Minibinder mutations against leukocyte cysteine proteinase inhibitor 1

The binder covers a stretch of β-strands and neighbouring loops on leukocyte cysteine proteinase inhibitor 1 from Archelosauria, a surface where hydrophobic side chains lie among polar and charged ones. The target sequence may represent one domain of the protein.

Target: MMTGGLSDTKAATPEIQHIVNQVKPQFESKENRNCAMFVAIAYRTQVVAGTIYFIKVQVSDATYAHLKVFQSLPHENEGPSLVSFQTGKTRDDPLTYF

Starting binder, 90 residues: EVLFRERIKVKFKSPSSLFKILVEQDKYFSVLNKYFSEKEMEEINAFMNEFVNKVAKRKPGEDIEVETEIGGFKVSYKYKDGKVYQSVER

The predicted pose of the binder on its target:
Amino acid sequence: MMTGGLSDTKAATPEIQHIVNQVKPQFESKENRNCAMFVAIAYRTQVVAGTIYFIKVQVSDATYAHLKVFQSLPHENEGPSLVSFQTGKTRDDPLTYF
Amino acid sequence: EVLFRERIKVKFKSPSSLFKILVEQDKYFSVLNKYFSEKEMEEINAFMNEFVNKVAKRKPGEDIEVETEIGGFKVSYKYKDGKVYQSVER
Repeated sequence: MMTGGLSDTKAATPEIQHIVNQVKPQFESKENRNCAMFVAIAYRTQVVAGTIYFIKVQVSDATYAHLKVFQSLPHENEGPSLVSFQTGKTRDDPLTYF
Repeated sequence: EVLFRERIKVKFKSPSSLFKILVEQDKYFSVLNKYFSEKEMEEINAFMNEFVNKVAKRKPGEDIEVETEIGGFKVSYKYKDGKVYQSVER
């Protein structure tokens, strides 16, 4: 019933980088690309039956991607899933719903 | 006007796994993103979560059907016989 609203944009933490590292293979497979750089920059969250994350990730010196990631509840012992993503983003592009 | 109307087959073991199936529908969210504000998208996700929880708590044989109005559109979910029916229309 009472889900959380979409959070403000926050700076990435080591925990967010850990999530990003876990979905990196999914991103690389869908993009058919090996990413030497995959650094979490910022994120927003919404609590649902788990948590939806929108995460800005730096994928090169000049290029960013926005990831939509779903993390199930802790008791389910499942890793995060890459739901969708947008590429070709800049550092200043806002994290929005998608 | 009908923005979206689809039926999908779902196989899930928990509210989280059903939510994951529903949130992974790129076509649905691509359509919603064109017509709804950020706040309205947040409301739609919260409504989807409410639906998922009702499905999880259903009695054997019970069909779940919910609808609401967001942004002037009727947003509906129904669960029956392993399928989810979704629509957005005005």

All structures and binding changes here are computed predictions, not measurements. Initially, binder helix 1 lies against target V48, I52, F70 and V83, helix 2 sits near target K68, and helix 3 runs past target L6, Q46 and Y97. Mutations are always in the binder. Each mutant is built on the running best, beginning with the starting design, and compared with it.

1. V23T+N33W. V23 in helix 1 grazes target I52, K68 and V83, while N33 in helix 2 just reaches target Y97. The pair is predicted to leave the binder less able to bind, and is dropped. T23 hydrogen-bonds to target K68 and rests on V83, but W33 finds no stable partner. A hydroxyl may suit this partly hydrophobic spot poorly, or the tryptophan may be at fault.

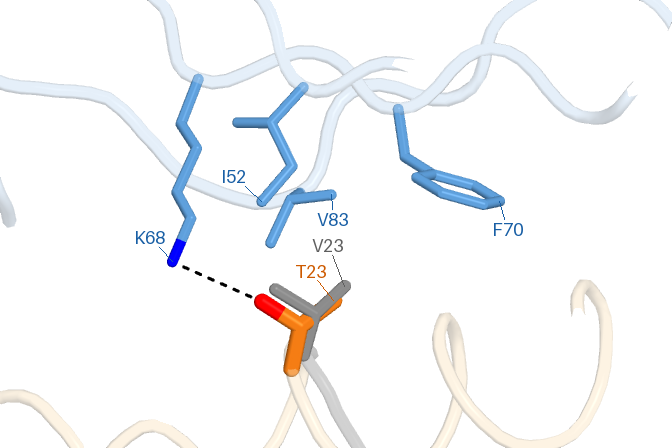
V23T near target I52, K68, F70 and V83, with the old side chain gray, the new one orange and target residues blue. Only one of the repeated predictions is pictured each time, with dashes for its possible hydrogen bonds; only those that persist from model to model count as bonds in the text.

2. K20Q+E24Y+F29M. In helix 1, K20 lies on target F70 and E24 on target V83; F29 in helix 2 brushes target K68 and F98. In this mutant, predicted recognition of the target is far poorer. No reliable bound arrangement emerges, so the loss cannot be traced to a particular contact or mutation.

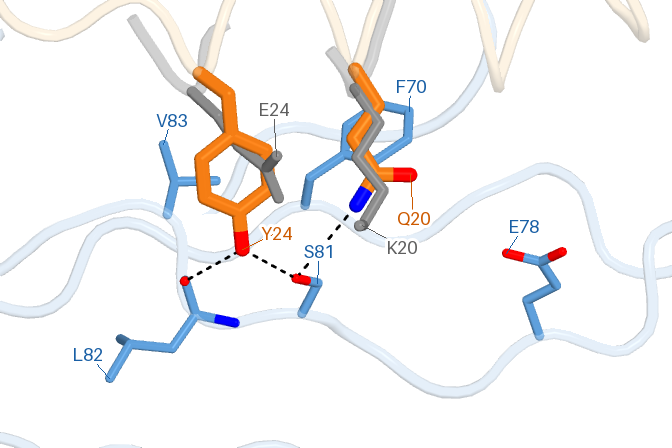
K20Q and E24Y with target F70, E78, S81, L82 and V83.

3. K20L+A46N. K20 rests against target F70, and A46 in helix 3 has no lasting contact. The computed consequence for complex formation is a large loss. The binder's placement is again uncertain. Leucine keeps a hydrocarbon surface but lacks lysine's reach and charge, which may matter, although A46N could also be responsible.

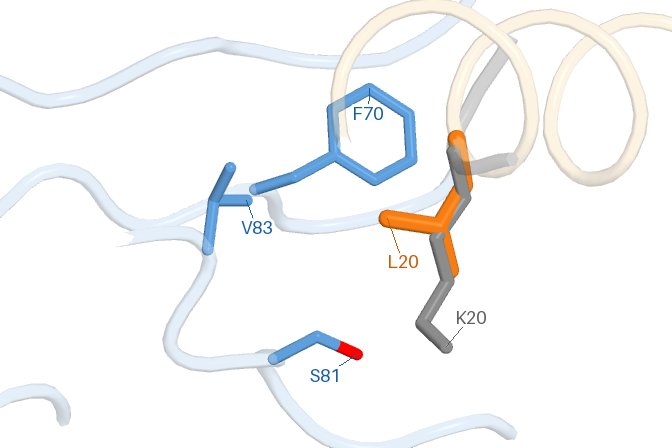
K20L beside target F70, S81 and V83.

4. N45D. N45 in helix 3 leans on target Q46 and hydrogen-bonds to target Y97. In predicted binding, the advantage goes to the running best. D45 keeps the bond and packs against Y97 instead of Q46, while binder E24 gains a hydrogen bond to target S81. Since the side chain hardly changes shape, the likely cost is a negative charge partly buried beside an aromatic ring.

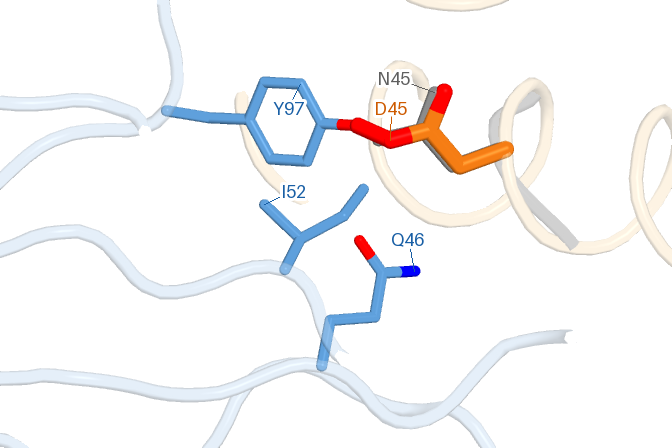
N45D among target Q46, I52 and Y97.

5. F19W+M41S. F19 in helix 1 sits among target V48, I52 and F70, and M41 in helix 3 covers target Y97. Should both mutations be made, recognition is expected to deteriorate sharply. The complex cannot be modelled with confidence. Tryptophan may crowd one hydrophobic patch while serine leaves another uncovered, but their effects are not separated.

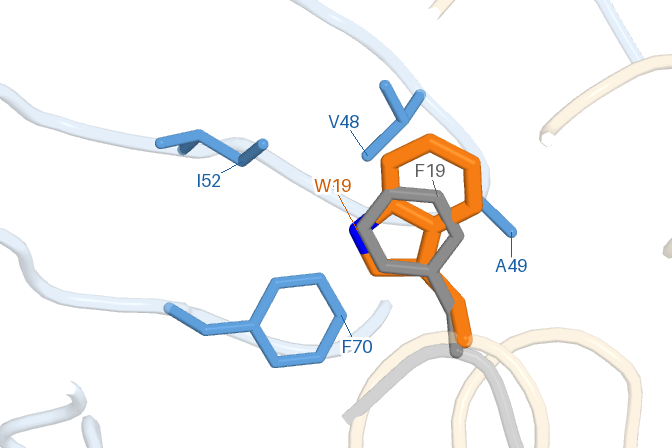
F19W with target V48, A49, I52 and F70.

6. K20W+N49W. K20 contacts target F70; N49 in helix 3 touches target V48 and hydrogen-bonds to the backbone of target A49. With these mutations, the binder is predicted to hold the target far less firmly. There is no dependable pose to inspect, though two bulky rings could plausibly keep the helices from seating.

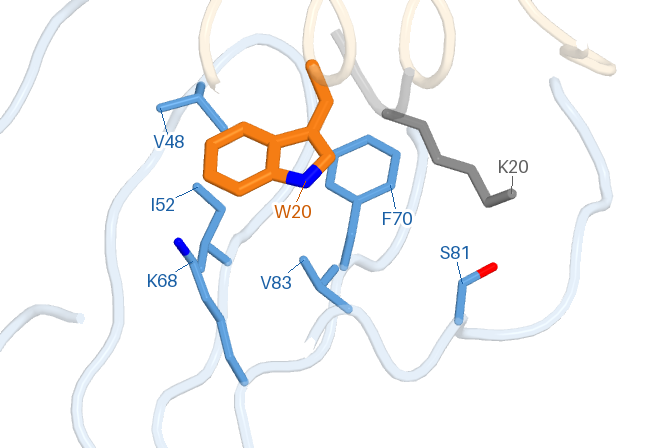
K20W with target V48, I52, K68, F70, S81 and V83.

7. F19Y+V23I. F19 occupies the patch formed by target V48, I52 and F70, and V23 is only loosely engaged next to it. The mutant is predicted to be about as able to bind as the running best, which stays. Y19 keeps those contacts and adds target A49, I23 packs against target F70 and V83, and binder E24 loses V83. Both mutations largely preserve side-chain character, which probably explains the tolerance.

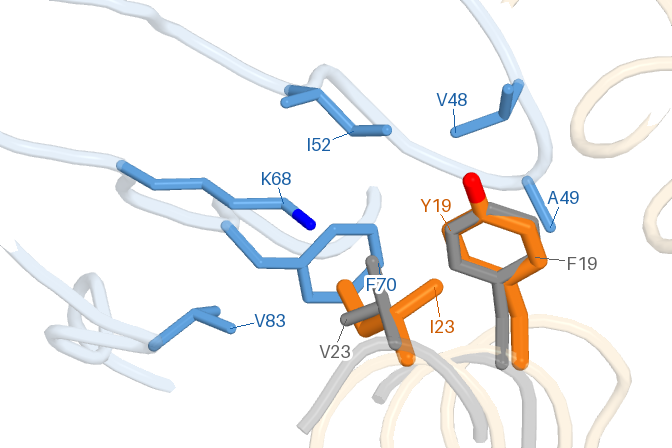
F19Y and V23I with target V48, A49, I52, K68, F70 and V83.

8. N49S. N49 lies against target V48 and bonds to the backbone of target A49. In this mutant, predicted recognition is better, and it becomes the running best. Serine preserves both interactions, while binder F19 now reaches target A49 and binder N53 reaches target M1. Making the same bond with a shorter side chain may let the binder settle closer to this loop.

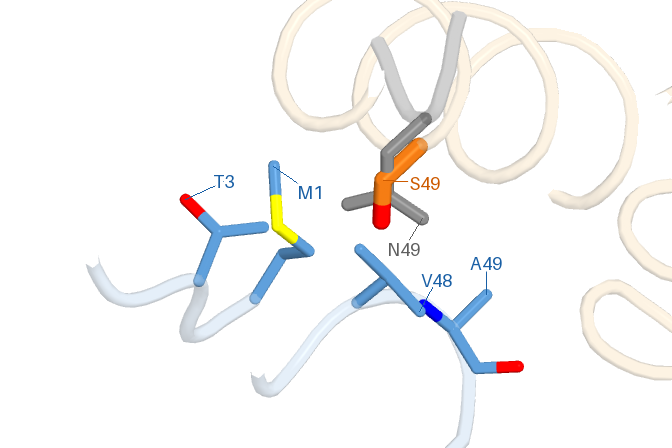
N49S near target M1, T3, V48 and A49.

9. V23L+N45T+A46D. In the running best, V23 touches target V83, N45 both packs on and hydrogen-bonds to target Y97, and A46 skims target T3 and Q46. The computed effect on complex formation is a gain, and all three are carried forward. L23 spreads across target I52, K68 and F70, and its backbone bonds to K68. T45 retains the Y97 bond, and D46 remains peripheral. Binder D26, F29 and N33 engage target S84, F98 and Y97 respectively, although binder S16 and S49 lose bonds to the target backbone. Leucine's longer hydrophobic reach is a plausible contributor, but it is not tested alone.

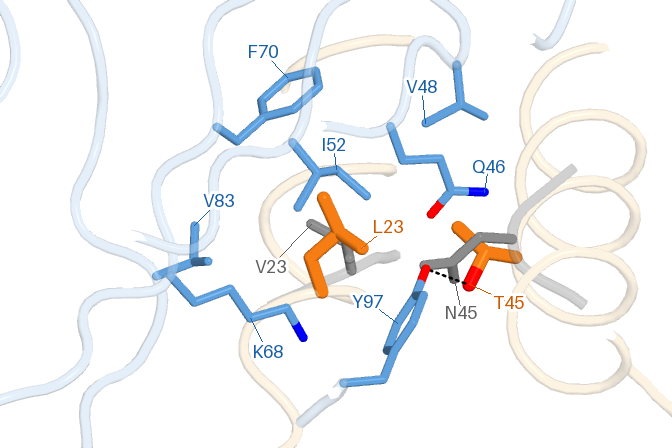
V23L and N45T with target Q46, V48, I52, K68, F70, V83 and Y97.

10. F19I+N33H. F19 now rests on target V48 and F70, and N33 hydrogen-bonds to the backbone of target Y97. Predicted binding is roughly a tie, so the running best is unchanged. I19 covers the same residues plus target A49, and H33 keeps the backbone bond. Binder S49 regains its bond to A49, while binder L23 loses its bond to target K68 and F29 leaves target F98. A branched hydrophobic side chain can apparently stand in for the ring here.

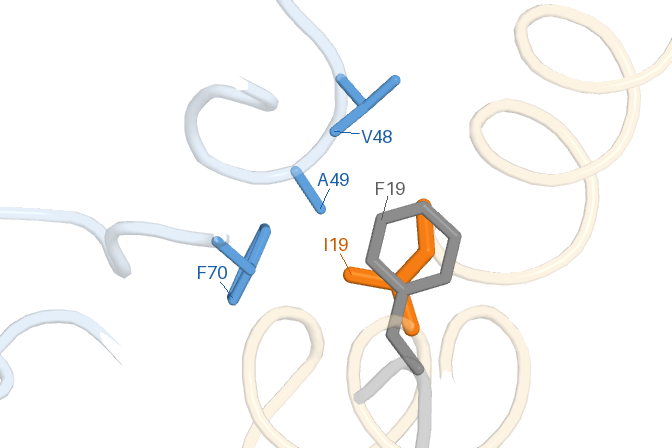
F19I against target V48, A49 and F70.

11. F19M+L23N+E42L. F19 contacts target V48 and F70, and L23 spans target I52, K68 and F70. E42 in helix 3 lies along target G5, L6 and Y97 and bonds to the L6 backbone. Should these mutations be made, recognition is expected to deteriorate, so none is kept. M19 stays on the same patch, and N23 hydrogen-bonds to target K68 but loses F70. L42 gives up target G5 and the backbone bond. Swapping polar and hydrophobic character at 23 and 42 may spoil both fits, and M19 may share the blame.

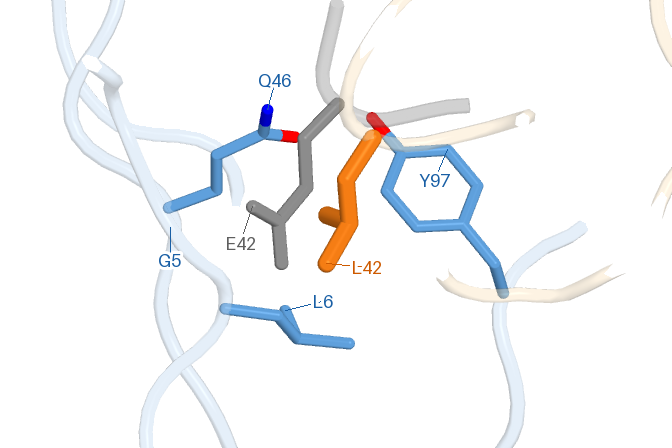
E42L beside target G5, L6, Q46 and Y97.

12. E24N+S49I. E24 touches target V83, while S49 makes only glancing contact with target V48 and A49. With this pair, the binder is modelled as holding the target much less firmly. N24 still meets V83 and I49 packs against V48, so the contacts do not explain the drop. Isoleucine may be too bulky so close to the loop.

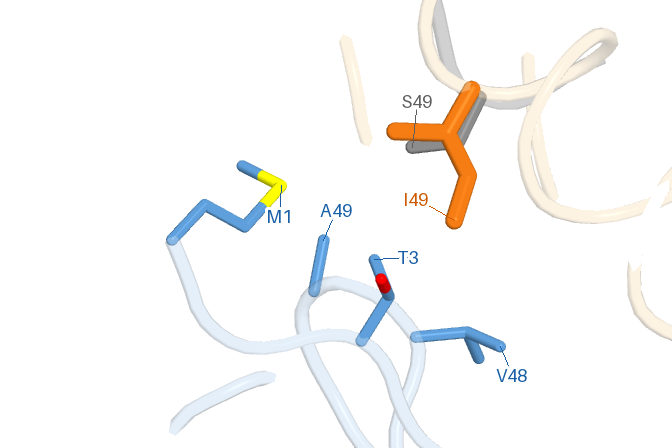
S49I near target M1, T3, V48 and A49.

13. K20S+S49L. K20 now lies against target S81 and hydrogen-bonds to it, and S49 is lightly engaged with target V48 and A49. The mutant is predicted to be far less able to bind. S20 scarcely reaches target F70 or S81, while L49 presses on V48 and A49. Lysine's lost reach, extra bulk at 49, or both could account for this.

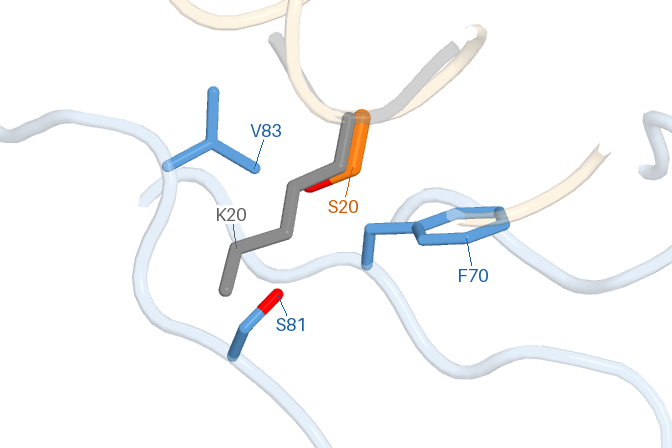
K20S with target F70, S81 and V83.

14. E24M+F29Q. E24 rests on target V83 and F29 on target F98. In this mutant, predicted recognition is better, and it takes over as the running best. M24 extends along target S81, L82 and V83, while Q29 hydrogen-bonds to target K68 and touches V83. Binder N33 picks up target F98 and binder E38 meets target T96, although binder L23 and D26 lose hydrogen bonds. Methionine seems suited to the largely hydrophobic strand and glutamine to the lysine's charged tip, but the credit belongs to the pair.

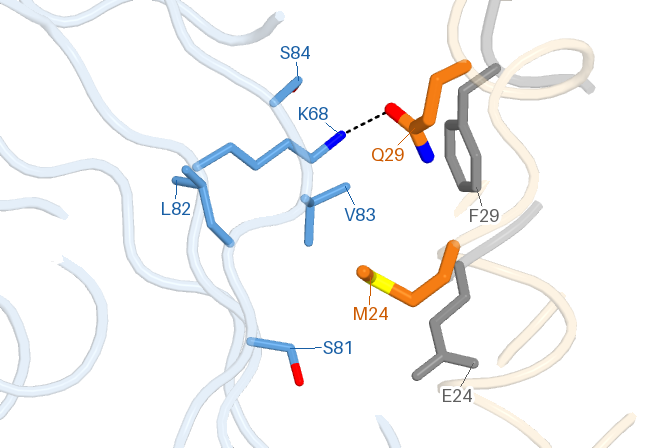
F29Q and E24M with target K68, S81, L82, V83 and S84, the old binder laid onto the new pose.

15. M24A+M41L+S49N. M24 covers target S81, L82 and V83, M41 covers target Y97 and F98, and S49 touches target V48 and bonds to the A49 backbone. The computed result for complex formation is a large loss. Binder A24 has no lasting contact, L41 reaches only Y97, and N49 keeps serine's interactions. Binder K20 and E42 also lose hydrogen bonds. Reduced hydrophobic coverage probably adds to the cost of reversing N49S.

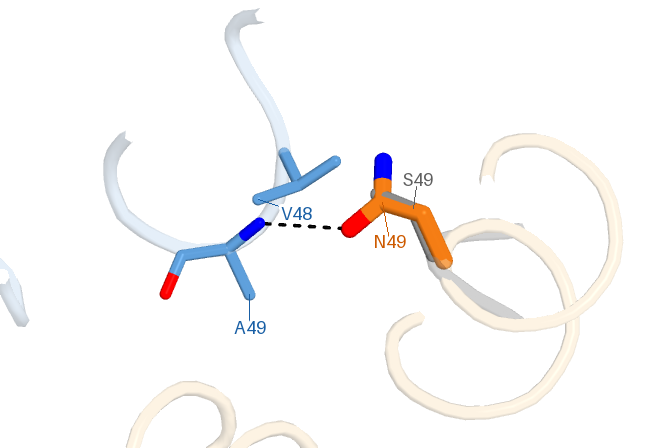
S49N beside target V48 and A49.

16. M41V+T45V. M41 lies across target Y97 and F98, and T45 hydrogen-bonds to Y97. In predicted binding, the running best has a wide advantage. Both valines touch Y97, but V41 misses F98 and V45 cannot form the bond. Binder Q29 and N33 also lose packing, which a new bond from binder E38 to target T96 does not offset. This aromatic corner seems to want a long side chain at 41, a polar one at 45, or both.

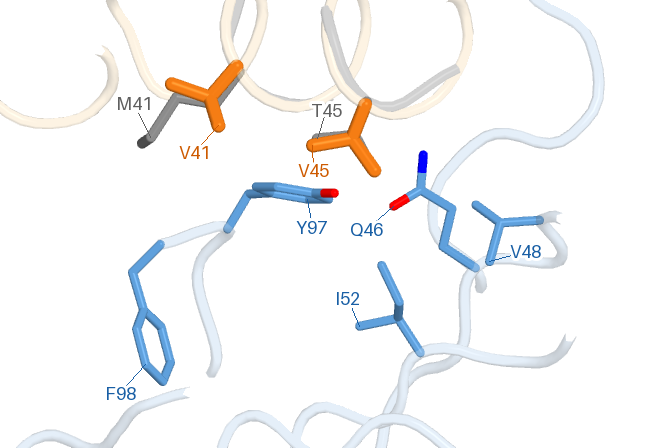
T45V and M41V with target Q46, V48, I52, Y97 and F98.

17. Q29I. Q29 hydrogen-bonds to target K68 and lies against target V83. Should the mutation be made, recognition is expected to deteriorate, and glutamine stays. I29 only grazes K68. Binder M24 loses target S81 and binder M41 loses target F98, although binder E38 forms a salt bridge with target R44. This single change suggests that glutamine's reach and polar tip help position this part of the binder.

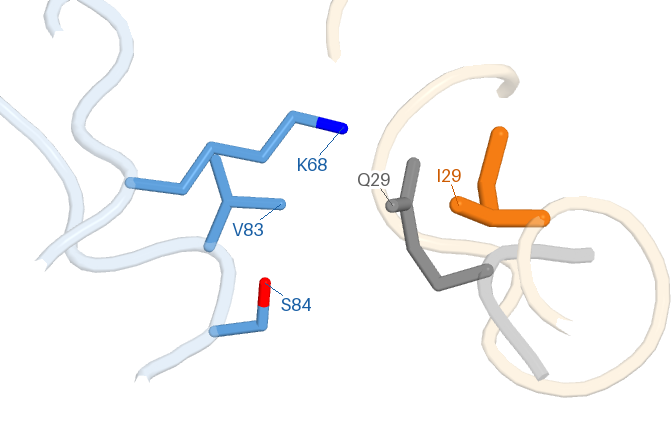
Q29I near target K68, V83 and S84.

18. F19M. F19 nestles among target V48, A49, I52 and F70. With methionine there, the binder is predicted to hold the target far less firmly. The pose shifts: M19 lies on target F70, S81 and V83, and binder L18 takes over V48 and A49. Binder S14 and S16 lose their bonds to target E76 and A49. A flexible chain may anchor helix 1 less reliably than a ring or branched side chain, although M19 stays in place in mutant 11.

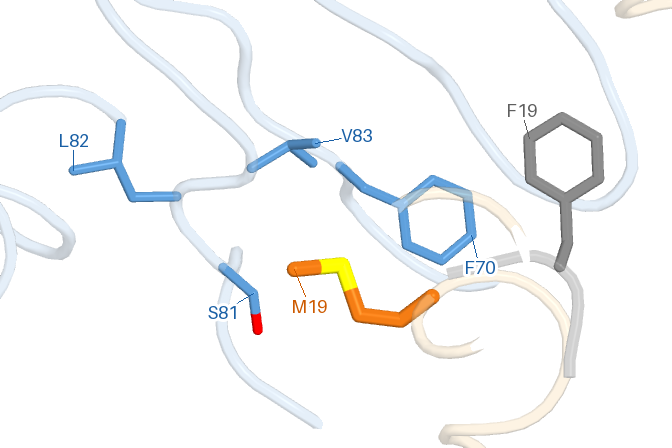
F19M with target F70, S81, L82 and V83, the old binder laid onto the new pose.

19. F19N. F19 again starts against target V48, A49, I52 and F70. The mutant is predicted to be less able to bind and is not kept. The binder shifts, with N19 touching F70 and bonding to target S81. Binder S16 trades target A49 and S72 for new bonds to E76 and E78, and binder K20 leaves F70. A small polar side chain probably cannot hold the hydrophobic patch. The new bonds may explain why the loss is milder than with methionine.

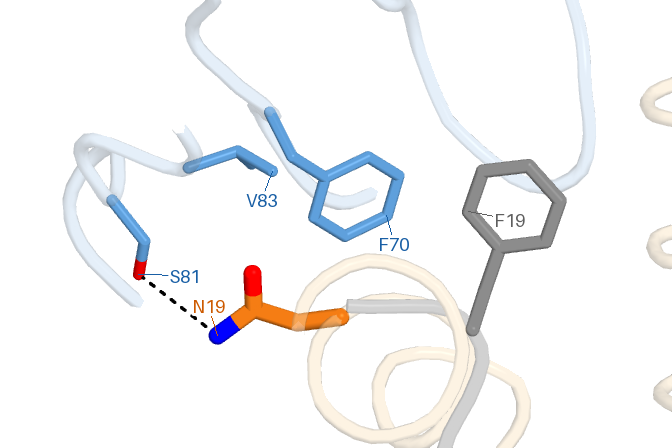
F19N with target F70, S81 and V83, the old binder laid onto the new pose.

The overall best is mutant 14, carrying V23L+E24M+F29Q+N45T+A46D+N49S. Its interface is confidently modelled, and its predicted binding is far better than that of the starting design.

Final binder: EVLFRERIKVKFKSPSSLFKILLMQDKYQSVLNKYFSEKEMEEITDFMSEFVNKVAKRKPGEDIEVETEIGGFKVSYKYKDGKVYQSVER

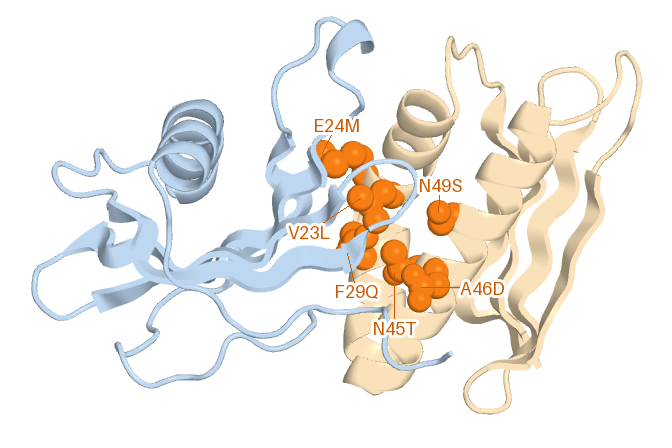
The final complex, with the target pale blue, the binder pale orange and side chains that differ from the start as orange spheres.

The predictions favor a hydrophobic face on binder helix 1, spanning target V48, I52, F70 and V83. Position 19 anchors it with phenylalanine; tyrosine and isoleucine are tolerated in paired mutants, whereas methionine or asparagine alone displaces the binder. Leucine at 23 and methionine at 24 extend the face, though both are supported only in combinations.

Around this face, the predictions favor polar side chains of the right length. Binder K20 lies across target F70 to reach E78 and S81, and every mutant replacing it fares far worse, always with other mutations present. Binder Q29 meets target K68, and binder S14 and S16 hold target E76 and the A49 and L73 backbones. On helix 3, the preferred set is a long methionine at 41 over target Y97 and F98, glutamate at 42 for the target L6 backbone, a neutral hydrogen-bonding residue at 45 for Y97, and a small serine at 49 for the A49 backbone.

Single mutations argue against aspartate at 45, isoleucine at 29 and asparagine in place of serine at 49. Combined mutations also caution against bulk at 49, shorter side chains at 24 or 41, and polar ones at 23, even when these gain a hydrogen bond to target K68.